Mutations in a nanobody modelled against a YopX domain protein

The target was a YopX protein domain-containing protein from Paenibacillaceae.

Target sequence: MRKIILKAVDEFDKKLYSVSAIDFKKNKISVQFKGNLENVYEFEDICIIQSTEMIDNNGNEVYESDLLSDGVKTFCINYNKSKGLYCGTEVNSVEEESLEVLLRRRFIVVGNFYTEKAR

Starting nanobody, numbered sequentially along the chain: EVQLQASGGGLVQAGGSLRLSCAASGRTFSIHAMAWFRQAPGKEREFVTAIKRKSGRTSYTDSVKGRFTISRDNAKNTVYLEMNSLKPEDTAVYYCATSTPRGPFNPGYESSYDYWGQGTQVTVSS

Predicted starting complex, target first:
Amino acid sequence: MRKIILKAVDEFDKKLYSVSAIDFKKNKISVQFKGNLENVYEFEDICIIQSTEMIDNNGNEVYESDLLSDGVKTFCINYNKSKGLYCGTEVNSVEEESLEVLLRRRFIVVGNFYTEKAR
Amino acid sequence: EVQLQASGGGLVQAGGSLRLSCAASGRTFSIHAMAWFRQAPGKEREFVTAIKRKSGRTSYTDSVKGRFTISRDNAKNTVYLEMNSLKPEDTAVYYCATSTPRGPFNPGYESSYDYWGQGTQVTVSS
Repeated sequence: MRKIILKAVDEFDKKLYSVSAIDFKKNKISVQFKGNLENVYEFEDICIIQSTEMIDNNGNEVYESDLLSDGVKTFCINYNKSKGLYCGTEVNSVEEESLEVLLRRRFIVVGNFYTEKAR
Repeated sequence: EVQLQASGGGLVQAGGSLRLSCAASGRTFSIHAMAWFRQAPGKEREFVTAIKRKSGRTSYTDSVKGRFTISRDNAKNTVYLEMNSLKPEDTAVYYCATSTPRGPFNPGYESSYDYWGQGTQVTVSS
């Protein structure tokens, strides 16, 4: 069975939340906020980020929009529909590389684009 | 395509107030968020504040919290920046920007915004 492993992010508060429910009829997403409390978002007000189901060398699960680095280069992970696989696009570059290759080259998760603070 | 017109800048003494406006025209229904950035002389452009068009959620850089307020009028496709308790370090060209994102959006990143206004000068004298 294919696993559904999701997190959600409100772009403006820069926090990742666990998803507790998705209501496709009402277009709402429920997230855990504090303990047992939930916040409910409209689909257009929160971003779902999906697990790639791949793990870096430090044991971190890799999610969409994660930043992966080897100490020299940093790539942002996205799904490449034309190739049918997760790829990284190098920050400040047009270079693209598959996530599998990046992980074989021992890139590790160092952050996520949605939670990165403005400089 | 979206066009932006920023206005309301000027010269004001420290402790004073100004209100900036940014009117959007064109394909405004696609706007996800609108923001103000500023660039002081000799510095890189920096994020000031943003507001989501639909929800009205706001974000502010730390140095302006409590002094600046962003608001929106969706009927006029306009955002406002009310600047109070102005300081000389607020002196900059203020740019409005809009996002109609095709990928990940982070309000503090210039690369998240697709359309930019010409800017309006704010000068705060001591």

All structures and effects described here were computed, not measured by experiment.

The first variant, with isoleucine in place of Lys52 and phenylalanine in place of Arg57, was predicted to lose much of its affinity. In the starting design, these CDR2 residues formed salt bridges with the target, Lys52 to Glu11 and Arg57 to Asp10, and Lys52 also lay against target Phe12. The variant could not be placed reliably, probably because hydrophobic side chains left those acids without partners.

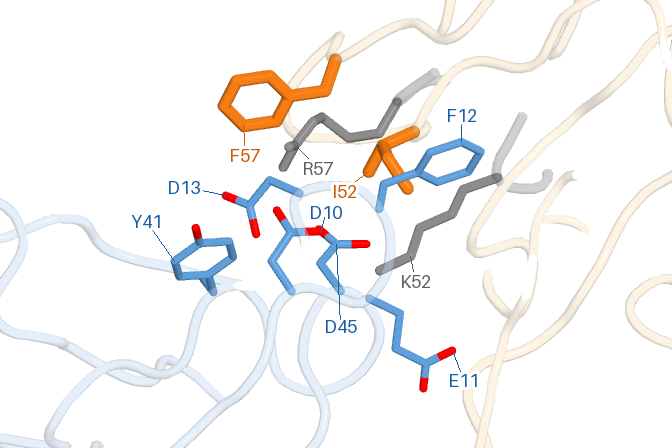
Isoleucine 52 and phenylalanine 57 near target Asp10, Glu11 and Phe12, with old side chains gray, new ones orange and target residues blue. Here and below, any dashes link polar atoms that lie close in one sampled model; some don't hold up in repeat predictions, and the text doesn't count them.

Serine in place of Phe29, arginine in place of His32, serine in place of Lys54 and tyrosine in place of Gly108 together had little effect on predicted binding. Position 29 made no lasting contact either way, while Arg32 lost the hydrogen bond to target Glu11. Ser54 stayed against target Glu44 but traded the salt bridge for a hydrogen bond to Asp45, and Tyr108 rested on target Lys14 and Ala118. Gains and losses may have cancelled, and the starting design remained the baseline.

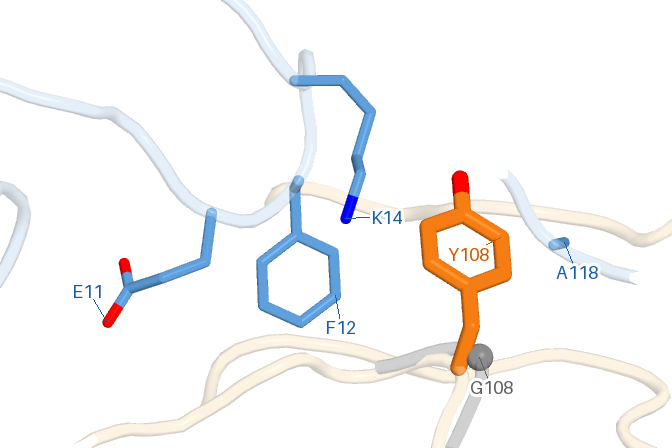
Tyrosine in place of Gly108, near target Lys14 and Ala118.

With proline in place of Ala33 and arginine in place of Ser59, the binder was expected to hold the target less firmly. Both original residues were small neighbours of target Phe12, Ala33 grazing it and Ser59 lying against it. No dependable complex emerged, so crowding by arginine and distortion of CDR1 by proline were only possible explanations.

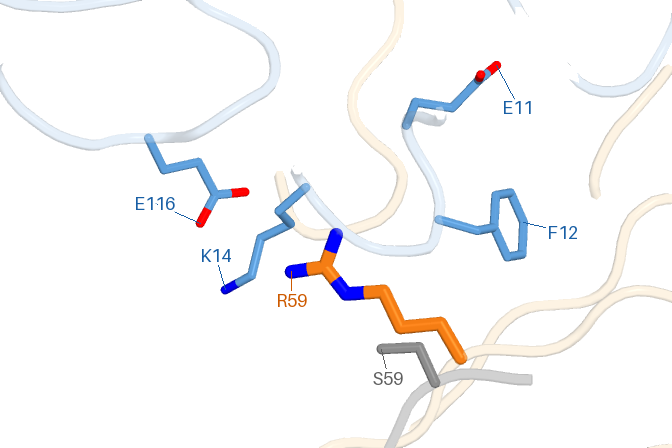
Arginine in place of Ser59, near target Glu11 and Phe12.

The variant with leucine in place of Ala50 and tyrosine in place of Arg57 was predicted to lose affinity sharply. Ala50 had sat against target Phe12, where leucine may have been too large, and tyrosine could not reproduce the salt bridge from Arg57 to target Asp10. The binding orientation became uncertain, leaving the new contacts unknown.

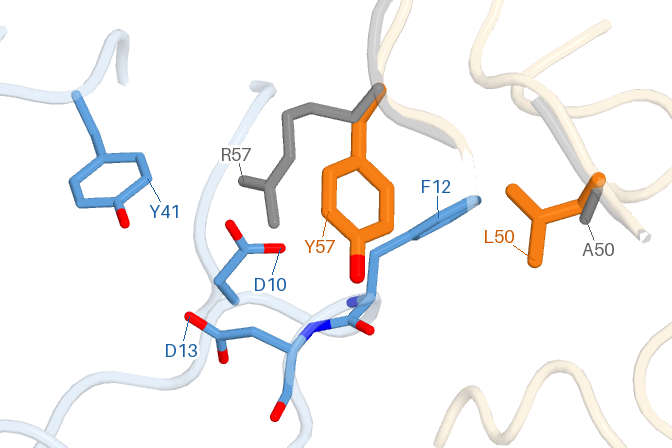
Leucine 50 and tyrosine 57, laid onto the earlier design's pose, near target Asp10, Phe12 and Asp13.

Introducing valine in place of Ile51 and tryptophan in place of Phe105 severely impaired predicted binding. Ile51 had only brushed target Phe12, whereas Phe105, in CDR3, had nestled against both Glu11 and Phe12. The model settled on no clear arrangement, perhaps because the larger indole ring did not fit the space phenylalanine had filled.

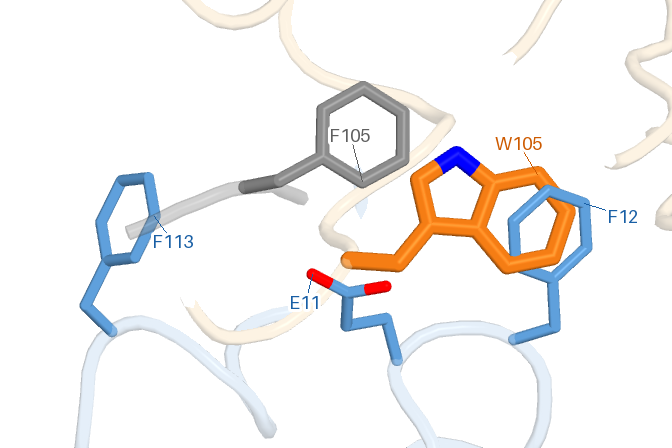
Tryptophan in place of Phe105, laid onto the earlier design's pose, near target Glu11, Phe12 and Phe113.

With methionine in place of both Ala33 and Ser59, tryptophan in place of Thr58 and isoleucine in place of Asn106, the modelled binder held the target far less firmly. Asn106 had lain against target Phe113 and hydrogen-bonded to Lys14 and the backbone of Phe113 and Glu116, bonds an isoleucine side chain cannot make. The other mutations added bulk around target Phe12. Without a trustworthy structure, these causes could not be separated.

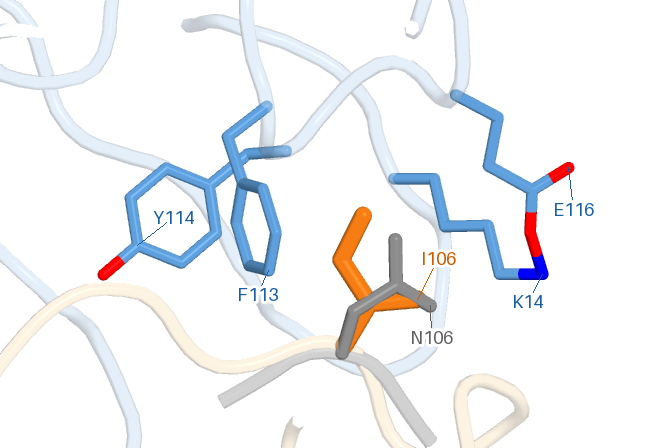
Isoleucine in place of Asn106, near target Lys14, Phe113 and Glu116.

A variant with isoleucine in place of Lys52, proline in place of Ser55, leucine in place of Asn106 and valine in place of Tyr109 was predicted to suffer a large loss of affinity. Ser55 had been only marginally in contact with target Asp45. The other mutations removed the charge facing target Glu11, the hydrogen-bonding amide at 106 and the ring resting on target Phe113 and Glu116. Any of these could explain why no convincing complex formed.

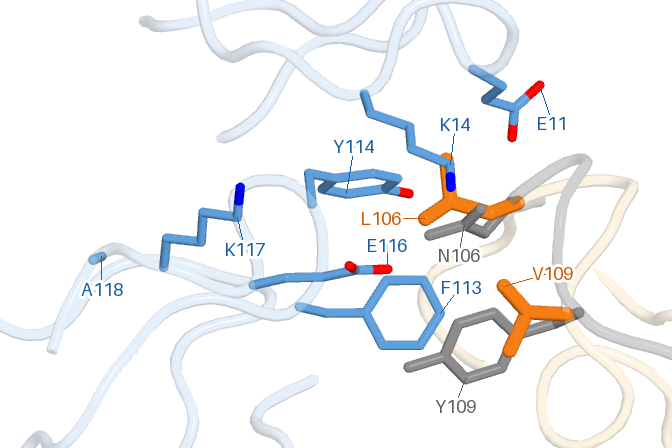
Leucine 106 and valine 109 near target Lys14, Phe113 and Glu116.

When introduced together, valine in place of Ile51 and aspartate in place of Gly108 improved predicted binding. Val51 skimmed target Phe12 as isoleucine had. Gly108 had scarcely reached target Lys14 and Ala118, but aspartate settled against both and formed a salt bridge with the lysine. That charge pair was the likelier source of the gain, though it was not tested alone. Tolerance of Val51 here also pointed to Trp105 as the earlier problem. This variant became the baseline.

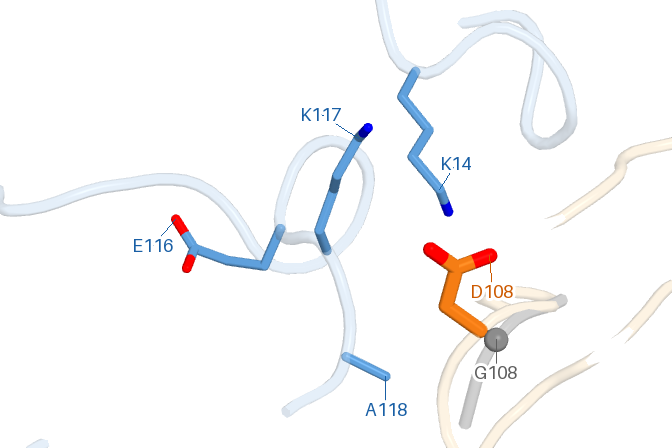
Aspartate in place of Gly108, near target Lys14 and Ala118.

With phenylalanine in place of Tyr109 and glutamine in place of Ser112, the binder was predicted to hold the target more firmly. In the baseline, Tyr109 lay against target Glu116 and Ala118, and phenylalanine extended this contact to Lys117. The longer Gln112 leaned on target Phe113, which serine had hardly reached. These additions apparently outweighed the loss of contact between target Phe12 and the binder's Ala50 and Ser59. Both mutations were carried forward.

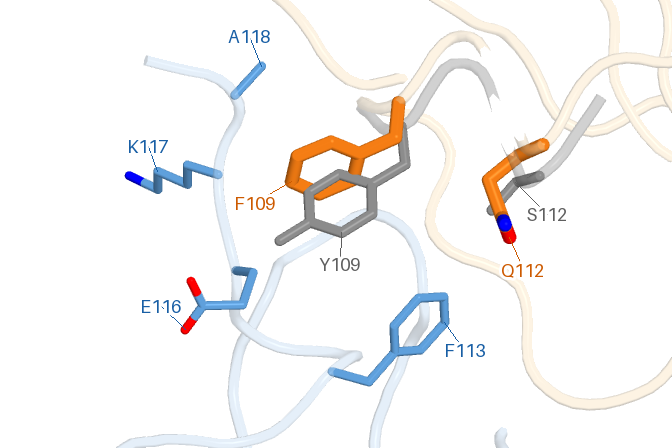
Phenylalanine 109 and glutamine 112 near target Phe113, Glu116, Lys117 and Ala118.

The variant with tyrosine in place of His32 and valine in place of Arg57 was expected to lose affinity. Tyr32 preserved the hydrogen bond to target Glu11. Arg57 had by now formed salt bridges with both target Asp10 and Asp13, and valine retained only its contact with Phe12. The binder's Ser59 returned to Phe12 and hydrogen-bonded to its backbone, but this seemingly did not repay the lost charge pairing. The baseline stood.

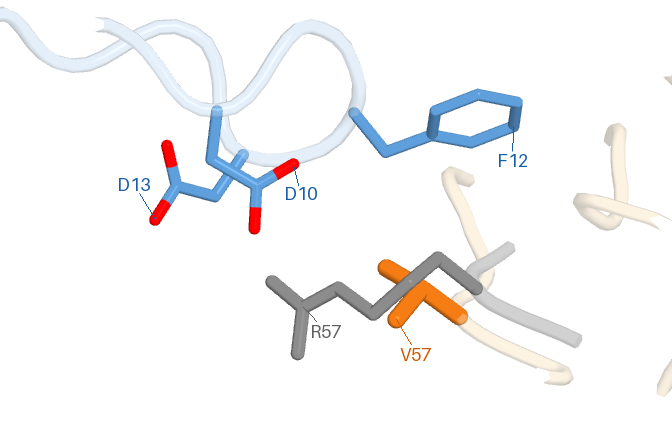
Valine in place of Arg57, near target Asp10, Phe12 and Asp13.

Combining tyrosine in place of His32, tryptophan in place of Arg53, leucine in place of Thr100 and aspartate in place of Gly103 improved predicted binding. Tyr32 kept the hydrogen bond to target Glu11 and also lay against that residue, while Asp103 gained a hydrogen bond to target Tyr114. Positions 53 and 100 made no persistent contact before or after, so contacts did not reveal their contribution. All four entered the baseline, and the result suggested that Val57 had caused the preceding loss.

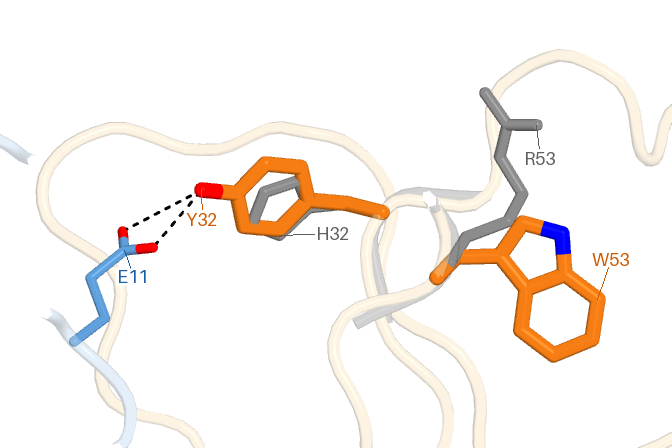
Tyrosine 32 and tryptophan 53, shown with target Glu11.

With tyrosine in place of Phe105 and glutamate in place of Asp108, the binder held the target less firmly in the prediction. Tyr105 still met target Glu11 and Phe12. Glu108 kept the salt bridge to target Lys14 and a hydrogen bond to the Ala118 backbone, but no longer fitted against Ala118. Elsewhere, the binder's Arg57 left Phe12, its Phe109 reached Phe113, and its framework Glu46 paired with target Arg119. These mixed shifts did not clearly explain the loss, and neither mutation was kept.

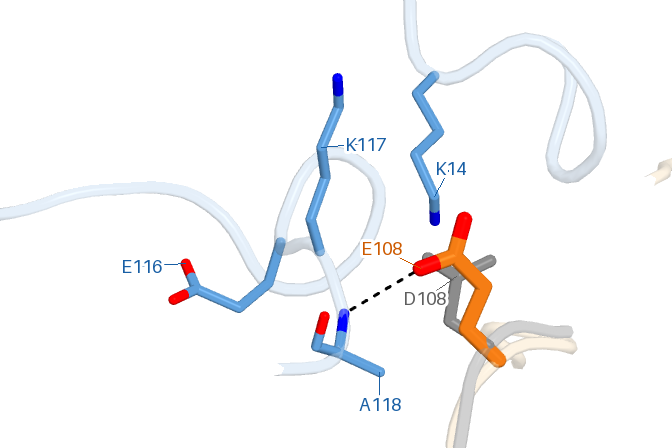
Glutamate in place of Asp108, near target Lys14 and Ala118.

A variant with glutamate in place of Tyr32, asparagine in place of both Lys54 and Asp103, and aspartate in place of Phe105 was predicted to lose a great deal of affinity. Tyr32 and Phe105 had both touched target Glu11, so acids there plausibly introduced repulsion, besides removing a ring from Phe12. Asn54 gave up the salt bridge to target Glu44. Whether Asn103 could still bond to target Tyr114 was unknown, as the complex was poorly defined.

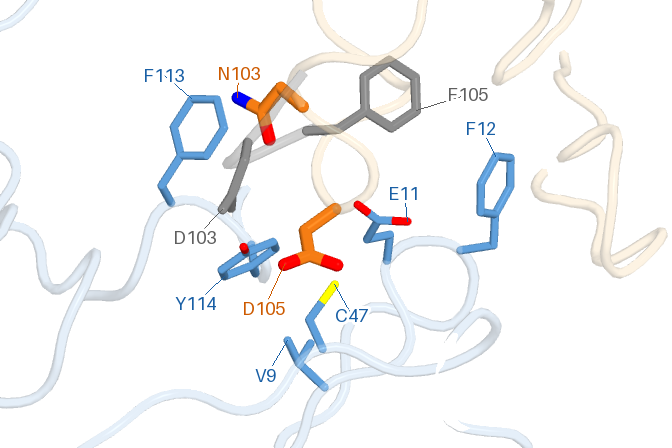
Aspartate 105 and asparagine 103, laid onto the earlier design's pose, near target Glu11, Phe12 and Tyr114.

Leucine in place of both Ala33 and Phe105, asparagine in place of Lys52 and isoleucine in place of Pro107 together greatly impaired predicted binding. Lys52, Phe105 and Pro107 had all gathered around target Glu11 and Phe12, with Ala33 close by, and Lys52 had also hydrogen-bonded to the target's Glu44 backbone. No reliable placement was found, consistent with the loss of both a salt bridge and a close fit around Phe12.

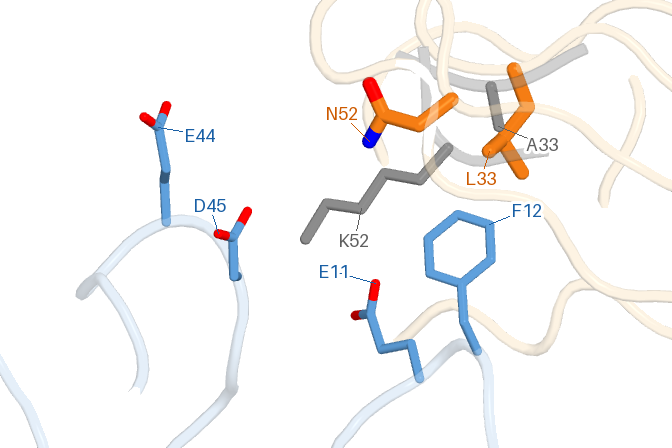
Asparagine 52 and leucine 33 near target Glu11, Phe12 and Glu44.

With tyrosine in place of Asn106 and phenylalanine in place of Pro107, the binder was expected to hold the target much less firmly. Asn106 had tied CDR3 to target Lys14, Phe113 and Glu116, while Pro107 had rested on Glu11 and Phe12. The model gave no credible complex. Large rings probably could not reproduce the compact amide's hydrogen bonds or the loop shape set by proline.

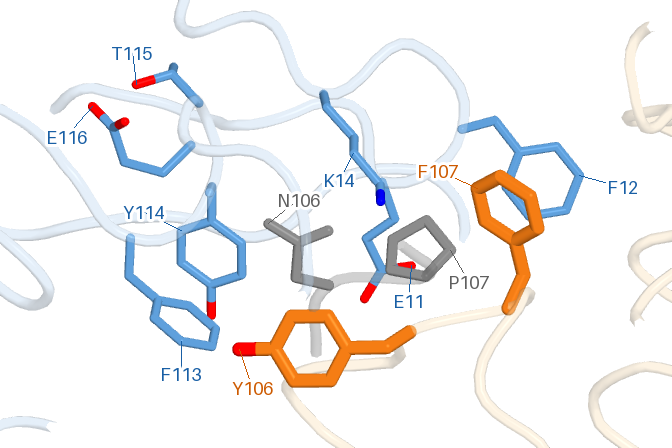
Tyrosine 106 and phenylalanine 107 near target Glu11, Phe12, Lys14 and Phe113.

The best design was therefore the baseline carrying Tyr32, Val51, Trp53, Leu100, Asp103, Asp108, Phe109 and Gln112. It had a confidently modelled interface and was predicted to bind far better than the starting nanobody.

Final sequence: EVQLQASGGGLVQAGGSLRLSCAASGRTFSIYAMAWFRQAPGKEREFVTAVKWKSGRTSYTDSVKGRFTISRDNAKNTVYLEMNSLKPEDTAVYYCATSLPRDPFNPDFESQYDYWGQGTQVTVSS

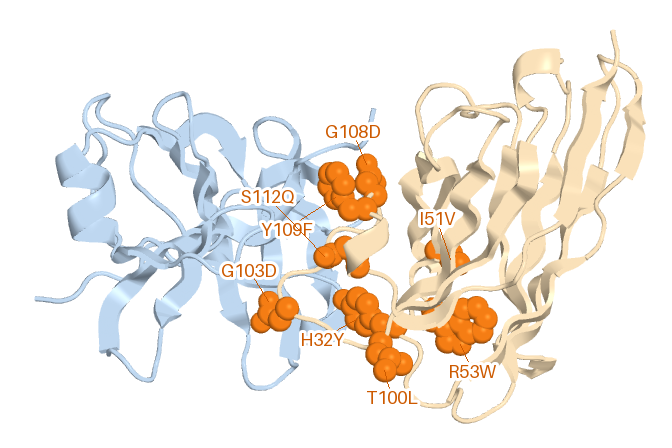
The final complex, with the target pale blue, the binder pale orange and side chains that differ from the start as orange spheres.

For this target, the predictions favored positive charge in CDR2: binder Lys52 facing target Glu11, and Arg57 facing Asp10 and Asp13. Every variant replacing either fared worse, although always alongside other mutations. Binder Lys54 paired with target Glu44 but appeared more negotiable. Around target Glu11 and Phe12, the models favored a close fit from binder Phe105 and Pro107, a hydrogen-bonding ring at 32, and small residues at 33, 50 and 59.

Along the rest of CDR3, the favored residues were Asp103 for target Tyr114, Pro104 against Phe113 and Tyr114, and Asn106 for Lys14 and the Phe113 and Glu116 backbone. A short acid at binder position 108 suited target Lys14, phenylalanine at 109 covered Glu116 through Ala118, and glutamine at 112 reached Phe113. The predictions argued against hydrophobic or aromatic replacements for binder Lys52, Arg57 and Asn106, acids beside target Glu11, and extra bulk around target Phe12.